Editing a nanobody against a DUF4377 domain-containing protein

The target is a DUF4377 domain-containing protein from Bacteroidota, or possibly one domain of it: MKNIIFLSLFAIILFANCQDEVTPPDNNNDLVEATITMPNPMACPTICCSGWFIDIDGVQHHFIDFPEDSDFTSADIENYPVEVLISYEDSDECWEITIVLLEIEAN

The starting nanobody, numbered sequentially along its chain, is: EVQLVESGGGLVQTGGSLRLSCTASGSLSSFLIMGWYRQVPGTQYELVAGIFANGTAFYEDSVKGRFTISRDNAKNTLYLQMNSLKPEDTGMYYCAGYQPGATELSWGQGTQVTVSS

Modelled complex:
Amino acid sequence: MKNIIFLSLFAIILFANCQDEVTPPDNNNDLVEATITMPNPMACPTICCSGWFIDIDGVQHHFIDFPEDSDFTSADIENYPVEVLISYEDSDECWEITIVLLEIEAN
Amino acid sequence: EVQLVESGGGLVQTGGSLRLSCTASGSLSSFLIMGWYRQVPGTQYELVAGIFANGTAFYEDSVKGRFTISRDNAKNTLYLQMNSLKPEDTGMYYCAGYQPGATELSWGQGTQVTVSS
């Protein structure tokens, strides 16, 4: 019966920790914040020297094309850098930092 | 205007190592991205490795694991450490960099690397 007091203290701590982390009820949005920093300025005769550089959480990445059916494209960019919301996957092409954009929106 | 000057090229045997240097006349930190290019005689030039101002590096597949790009802002120098050299690595190596607002890359004069079998 004296172990019930320790369970109550642990339960109070667990409830406080659970309340500190709020997960939104509609958390199906996979979009992350990113910054398109510049068009790729590095020139070479392959497709890998085209596209843009993009910063995701302080790490530089590269992408070649905007998504095929995207409403947001390079034509919408007046000035760099530009803040966006994206989803992406790693690319097997070009460089280890090269990604494929799946979705992109203005931020 | 910042100028780039390469050095460290030469003749080396297969399996050997070379370290290329690219010294800037001004601040290396003014470049948002720098890279090493090479041109093998009779071919188009290629971007061998690149590095961002924050130190993120990337490599062409043919050199990954053998070459290391680095930059030392205190010495105003970009490096390319080339290990396990192959005859296919023979060519003219160029340092290049992009400054904000530039319409073209800044280029060095090139340094020759020759790898004998």

Nothing here is measured in a laboratory: every structure and every effect is a computational prediction.

In the first round, T56V/Q99E leaves the nanobody a stronger predicted binder and becomes the working design. In CDR2, V56 rests against target Q60 as the threonine did, with a methyl in place of the hydroxyl. Nearby, binder N54 trades a hydrogen bond to the backbone of target G58 for one to Q60. Position 99 in CDR3 has no steady contact before or after, but the gain cannot be assigned to either edit alone.

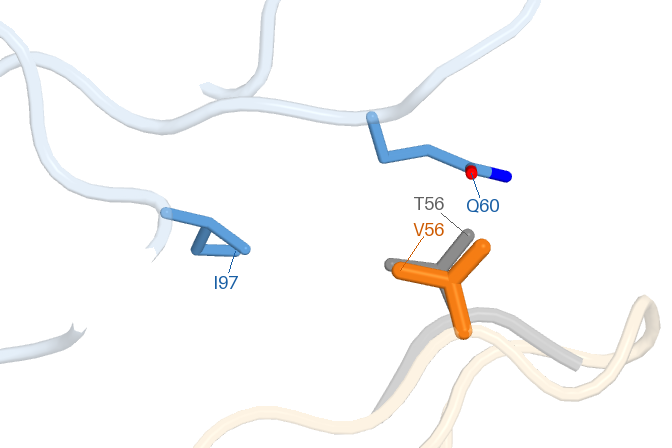
T56V with target Q60 and I97, showing the old side chain in gray, the new one in orange and the target's residues in blue. The close-ups each come from a single predicted structure, whose polar contacts are dashed; a bond that most other predictions lack is treated as absent in the text.

In round two, Y59V/Y98F has a favorable predicted effect, and both edits are kept. Binder position 59 in CDR2 bonds to target E96 through its backbone, so the bond survives the change of side chain. In CDR3, F98 keeps the tyrosine's packing against target M38 and P41, nonpolar partners that plausibly have no use for a hydroxyl. Binder N54 also regains its bond to the target G58 backbone.

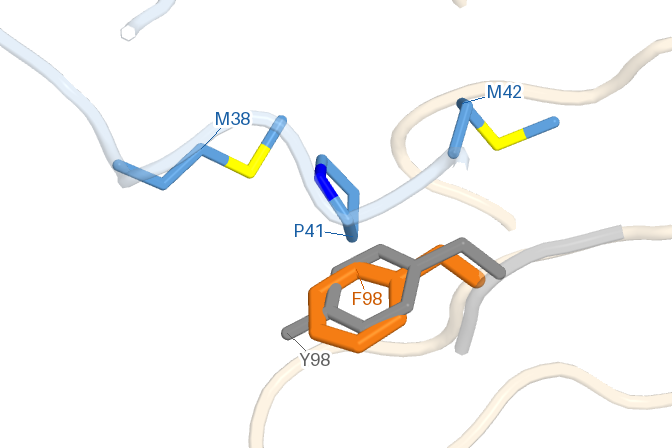
Y98F with target M38, P41 and M42.

The binder with V56T/F98M is predicted to underperform the working design, and the pair is dropped. T56 adds a hydrogen bond to the backbone of target Q60, while binder N54 loses its bond to that residue. M98 touches target P41 but no longer M38, suggesting that a flexible chain covers this patch less well than a ring. Binder F52 picks up M38 and binder K64 forms a salt bridge with target E96, evidently without making up the difference.

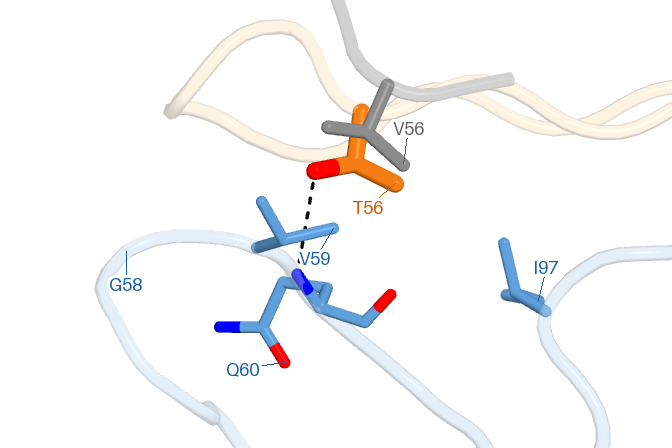
V56T with target G58, V59, Q60 and I97.

F58Y leaves the nanobody an about equally good binder in the prediction, so F58 stays. Both rings pack from CDR2 against target W95 and I97. The added hydroxyl appears to be accommodated without contributing anything.

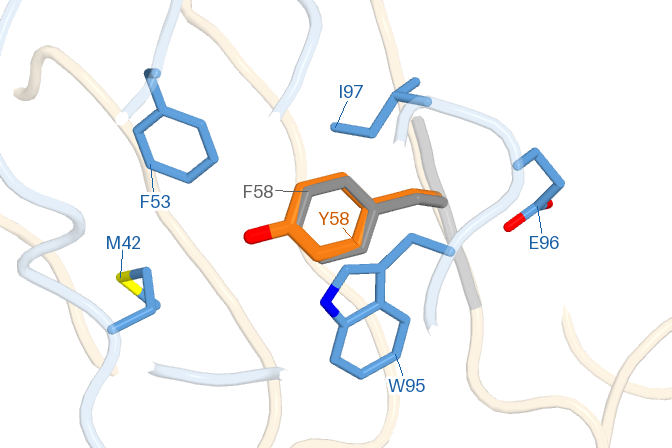
F58Y with target M42, F53, W95, E96 and I97.

In round five, F52R/F58G is computed to be strongly unfavorable and is discarded. In the working design, F52 in CDR2 lies against target F53, Q60 and I97, and binder F58 covers W95 and I97. The variant cannot be placed on the target with confidence. Putting a charge on this largely nonpolar surface while deleting the neighboring ring probably removes much of its hydrophobic packing.

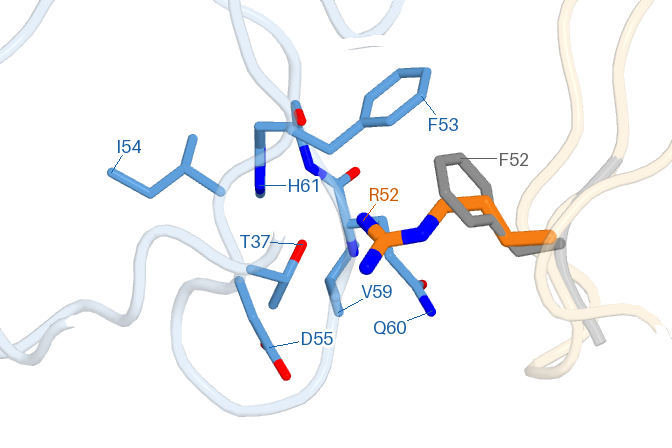
F52R, laid onto the earlier design's pose, with target T37, F53, I54, D55, V59, Q60 and H61.

The binder with F52S/F58H is expected to fall far short of the working design and is set aside. No reliable binding arrangement emerges. Serine is probably too small to span target F53, Q60 and I97, and histidine offers W95 a smaller, more polar ring, though their effects cannot be separated here.

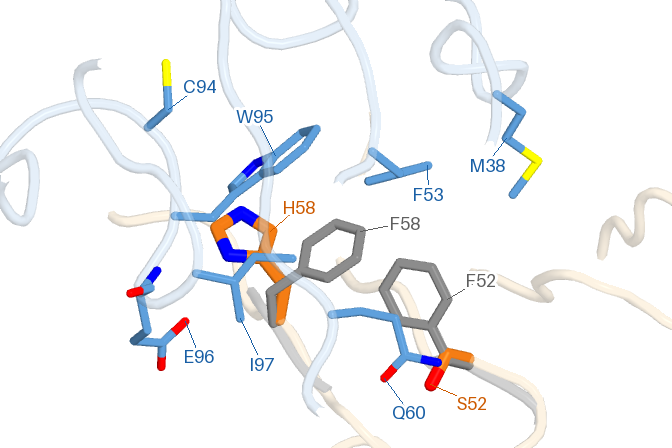
F58H and F52S, laid onto the earlier design's pose, with target M38, F53, Q60, C94, W95, E96 and I97.

I33F/F58W leaves the nanobody a much weaker predicted binder and is not kept. I33 in CDR1 normally packs against target M42 and F53. The variant docks differently, with F33 on target M38 and P41, and W58 on M42 instead of W95 and I97. Both replacements are hydrophobic but larger, which suggests that the original arrangement lacks room for at least one of them.

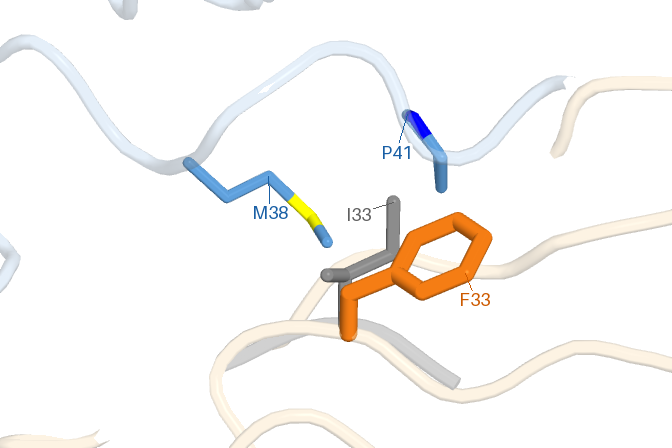
I33F, with the old binder laid onto the new pose, beside target M38 and P41.

In round eight, I33E/F58M has a strongly unfavorable predicted effect and is rejected. The complex is too uncertain for new contacts to be read. Glutamate would bring a charge against target M42 and F53, where nothing obvious compensates for its loss of water, and methionine removes the ring that faced W95.

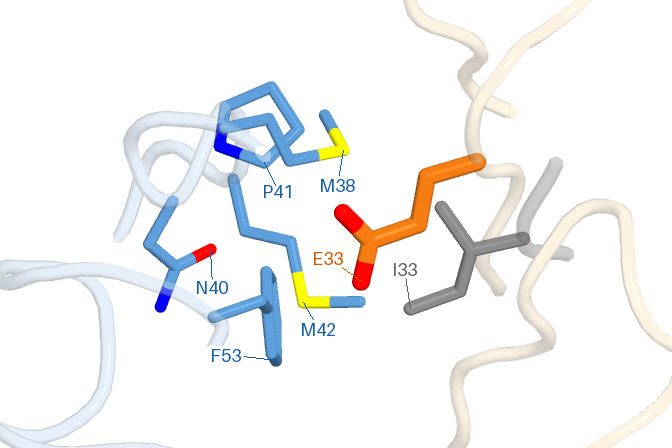
I33E with target M38, N40, P41, M42 and F53.

The binder with F58L/F98A is predicted to trail the working design by a wide margin and is dropped. L58 still reaches target W95 and I97 and adds M42, while A98 keeps P41 but loses M38. The binder shifts: its framework residues Q44 and L47 leave target P45 and W95, respectively, and its N54 loses the target G58 backbone. Smaller aliphatic groups apparently fail to hold the position that the two rings support.

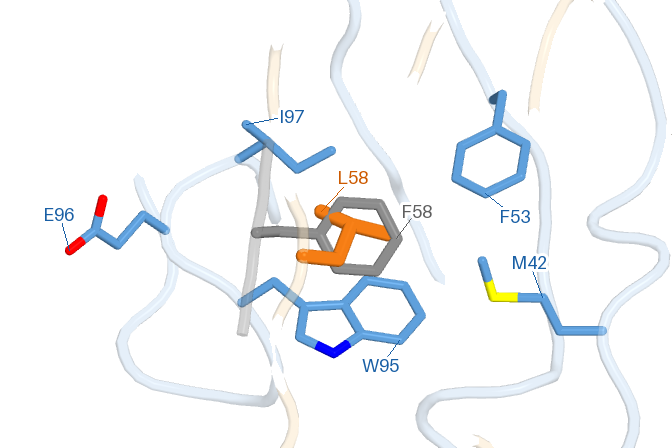
F58L with target M42, F53, W95, E96 and I97.

F58H alone leaves the nanobody a far weaker binder in the prediction, and phenylalanine is retained. With no trustworthy pose resulting, this one edit is enough to unsettle the modelled interface. Since tyrosine is tolerated, target W95 and I97 seem to need a six-membered carbon ring, for which the polar imidazole is a poor substitute.

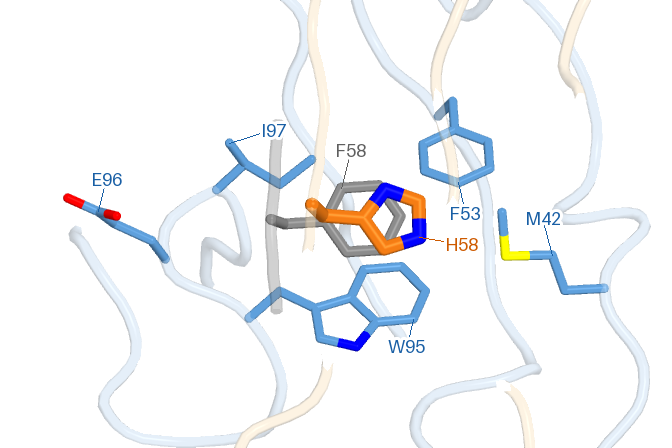
F58H with target M42, F53, W95, E96 and I97.

In round eleven, I33P/F52G is computed to be highly unfavorable and is discarded. The binder again finds no well-defined placement. Both original side chains pack against target F53, so the pair probably strips that ring of its cover. Proline and glycine may also disturb the backbones of CDR1 and CDR2.

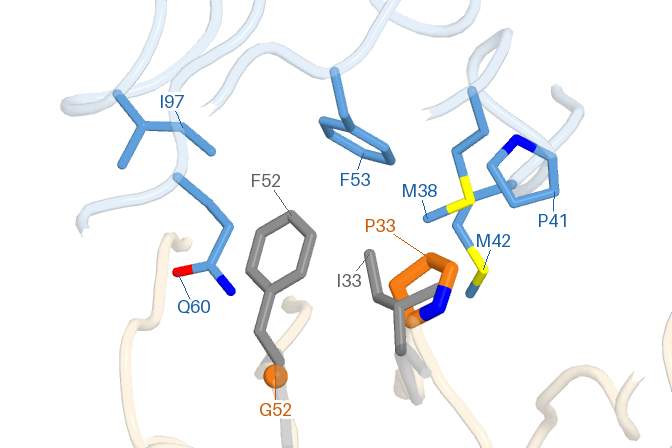
I33P and F52G, laid onto the earlier design's pose, with target M38, P41, M42, F53, Q60 and I97.

The binder with V59T/F98E is expected to bind far less well than the working design and is set aside. T59 keeps the backbone bond to target E96 and adds a second hydrogen bond to it. E98 touches target P41 but gives up M38. A carboxylate on this nonpolar patch is the likelier cause of the decline, although neither edit is isolated.

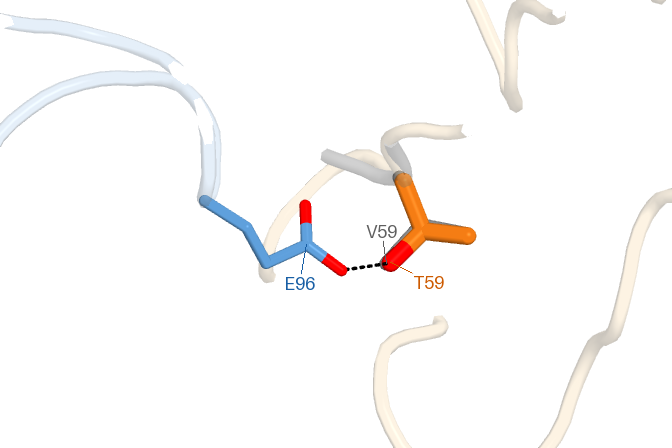
V59T with target E96.

I33L/G35R leaves the nanobody a much weaker predicted binder and is not adopted. G35 in CDR1 only grazes target M42, and the variant yields no dependable pose. A long, charged arginine may crowd the space that M42 occupies. Leucine preserves the hydrophobic character of I33, and its own effect remains unknown.

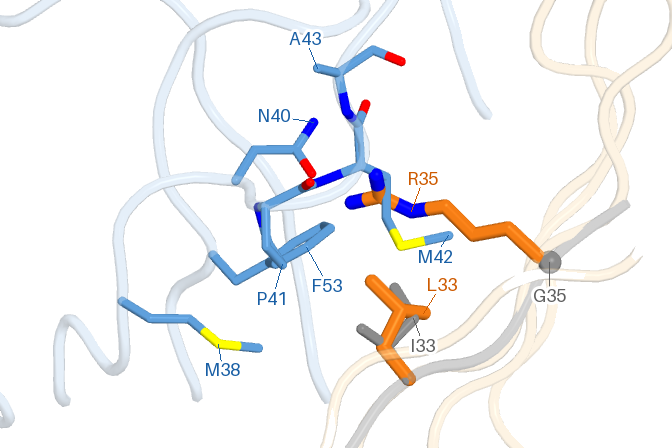
I33L and G35R, laid onto the earlier design's pose, with target M38, N40, P41, M42, A43 and F53.

In round fourteen, N54H has a strongly unfavorable predicted effect and is rejected. Asparagine forms hydrogen bonds with target Q60 and the target G58 backbone, whereas histidine merely leans on Q60. The ring may be too bulky to bond in this spot, and a new salt bridge from binder K64 to target E96 does not offset the change.

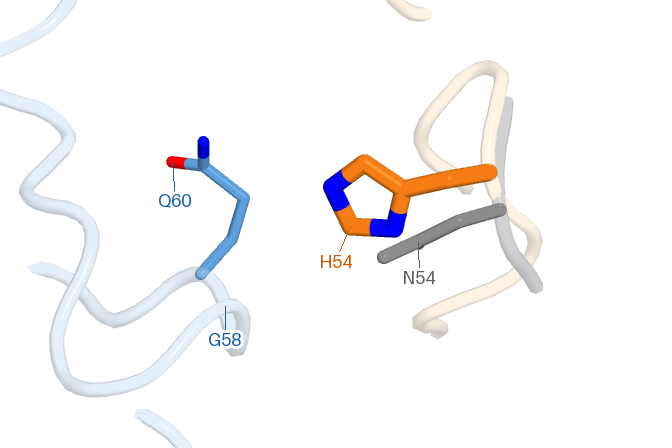
N54H with target G58 and Q60.

The binder with F58M is predicted to underperform the working design badly and is dropped. Methionine keeps target W95 and I97 and also reaches F53, while binder E60 bonds to W95 and binder K64 pairs with E96. Binder N54, however, loses both hydrogen bonds. The flat, rigid ring may therefore help to seat CDR2 in a way that a flexible chain cannot.

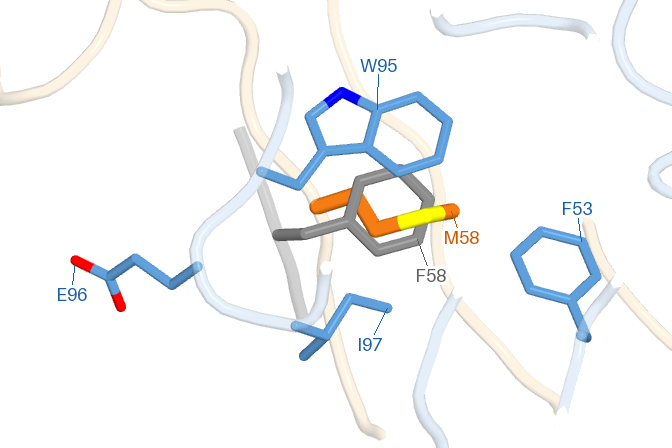
F58M with target F53, W95, E96 and I97.

N54S leaves the nanobody a stronger predicted binder and enters the working design. Serine keeps the hydrogen bond to target Q60 and gives up the one to the target G58 backbone, so the contacts alone do not explain the gain. Together with the histidine result, it suggests that a small polar side chain fits best here.

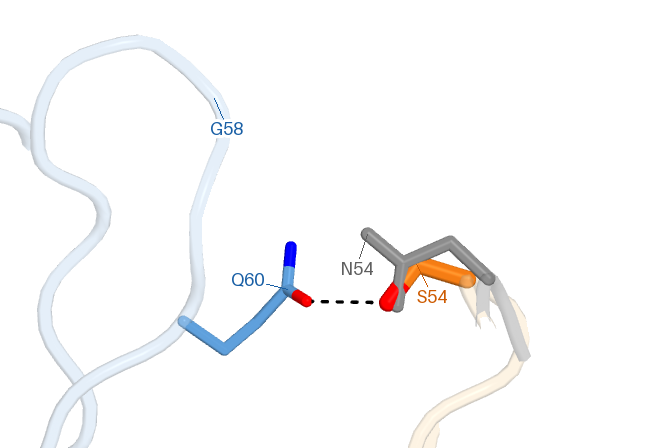
N54S with target G58 and Q60.

In round seventeen, F52L/F98M is computed to be unfavorable and is not kept. L52 retains target F53 and Q60 but misses I97, and M98 again holds P41 without M38. Other binder residues fill in, I33 on M38 and P41 and V56 on I97, but S54 loses its bond to Q60. These hydrophobic replacements seem to preserve the interface while fitting it less well than the rings.

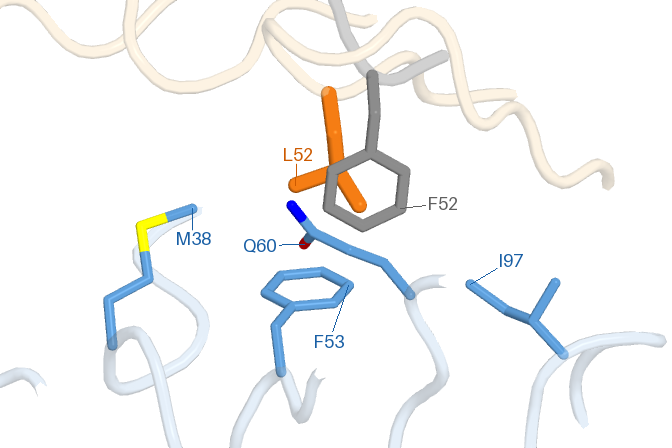
F52L with target M38, F53, Q60 and I97.

The binder with V56Y/F98V is expected to fall far below the working design and is discarded. Its position on the target is uncertain. Tyrosine may be too large for the place beside target Q60, and valine too short to bridge M38 and P41; either or both could be responsible.

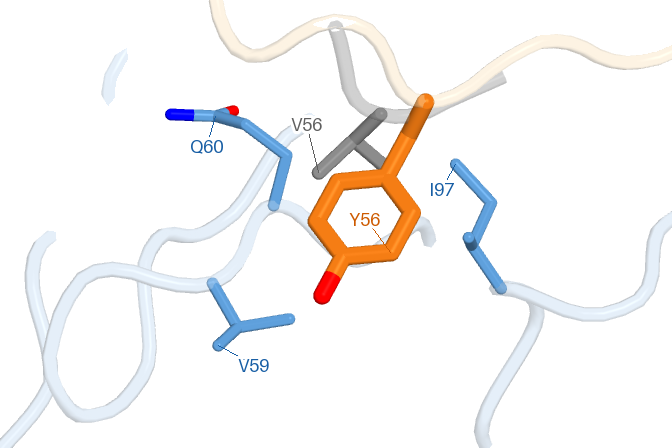
V56Y with target V59, Q60 and I97.

The best design overall carries N54S/T56V/Y59V/Y98F/Q99E. It is predicted to bind far better than the starting nanobody, with a confidently modelled interface, and its sequence is: EVQLVESGGGLVQTGGSLRLSCTASGSLSSFLIMGWYRQVPGTQYELVAGIFASGVAFVEDSVKGRFTISRDNAKNTLYLQMNSLKPEDTGMYYCAGFEPGATELSWGQGTQVTVSS

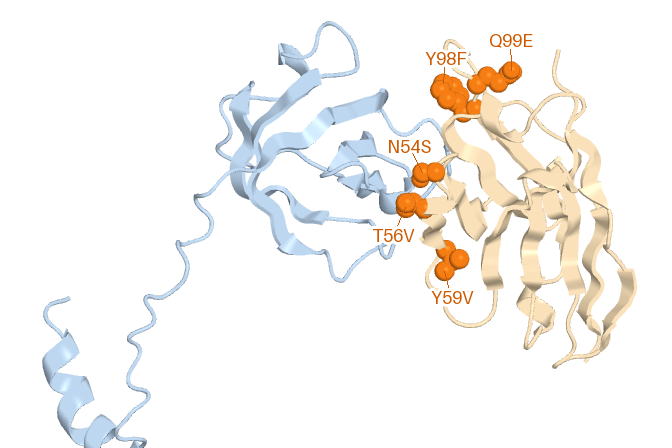
The whole final complex, with the target in pale blue, the binder in pale orange and the side chains that differ from the start as orange spheres.

On this target, the predictions favor closely fitted hydrophobic side chains. The clearest requirement is phenylalanine or tyrosine at binder position 58, against target W95 and I97. Paired edits also support phenylalanine at binder position 52, against target F53, Q60 and I97; phenylalanine at 98, across M38 and P41; and isoleucine at 33, against M42 and F53. Beside target Q60, the favored binder residues are a small hydrogen-bonding serine at 54 and, less certainly, valine at 56. Binder L32, Y37, Q44, L47 and L105 add packing along the target stretch from M38 to C49, with Y37 also bonding to the A43 backbone, but none of them is varied here.

The predictions argue against histidine at binder positions 54 and 58 and methionine at 58. Less directly, they disfavor charges on the nonpolar patches, smaller or more flexible replacements for the rings, and added bulk at binder positions 33, 35 and 56. Extra hydrogen bonds or salt bridges to target E96 do not rescue any variant that disturbs this fit.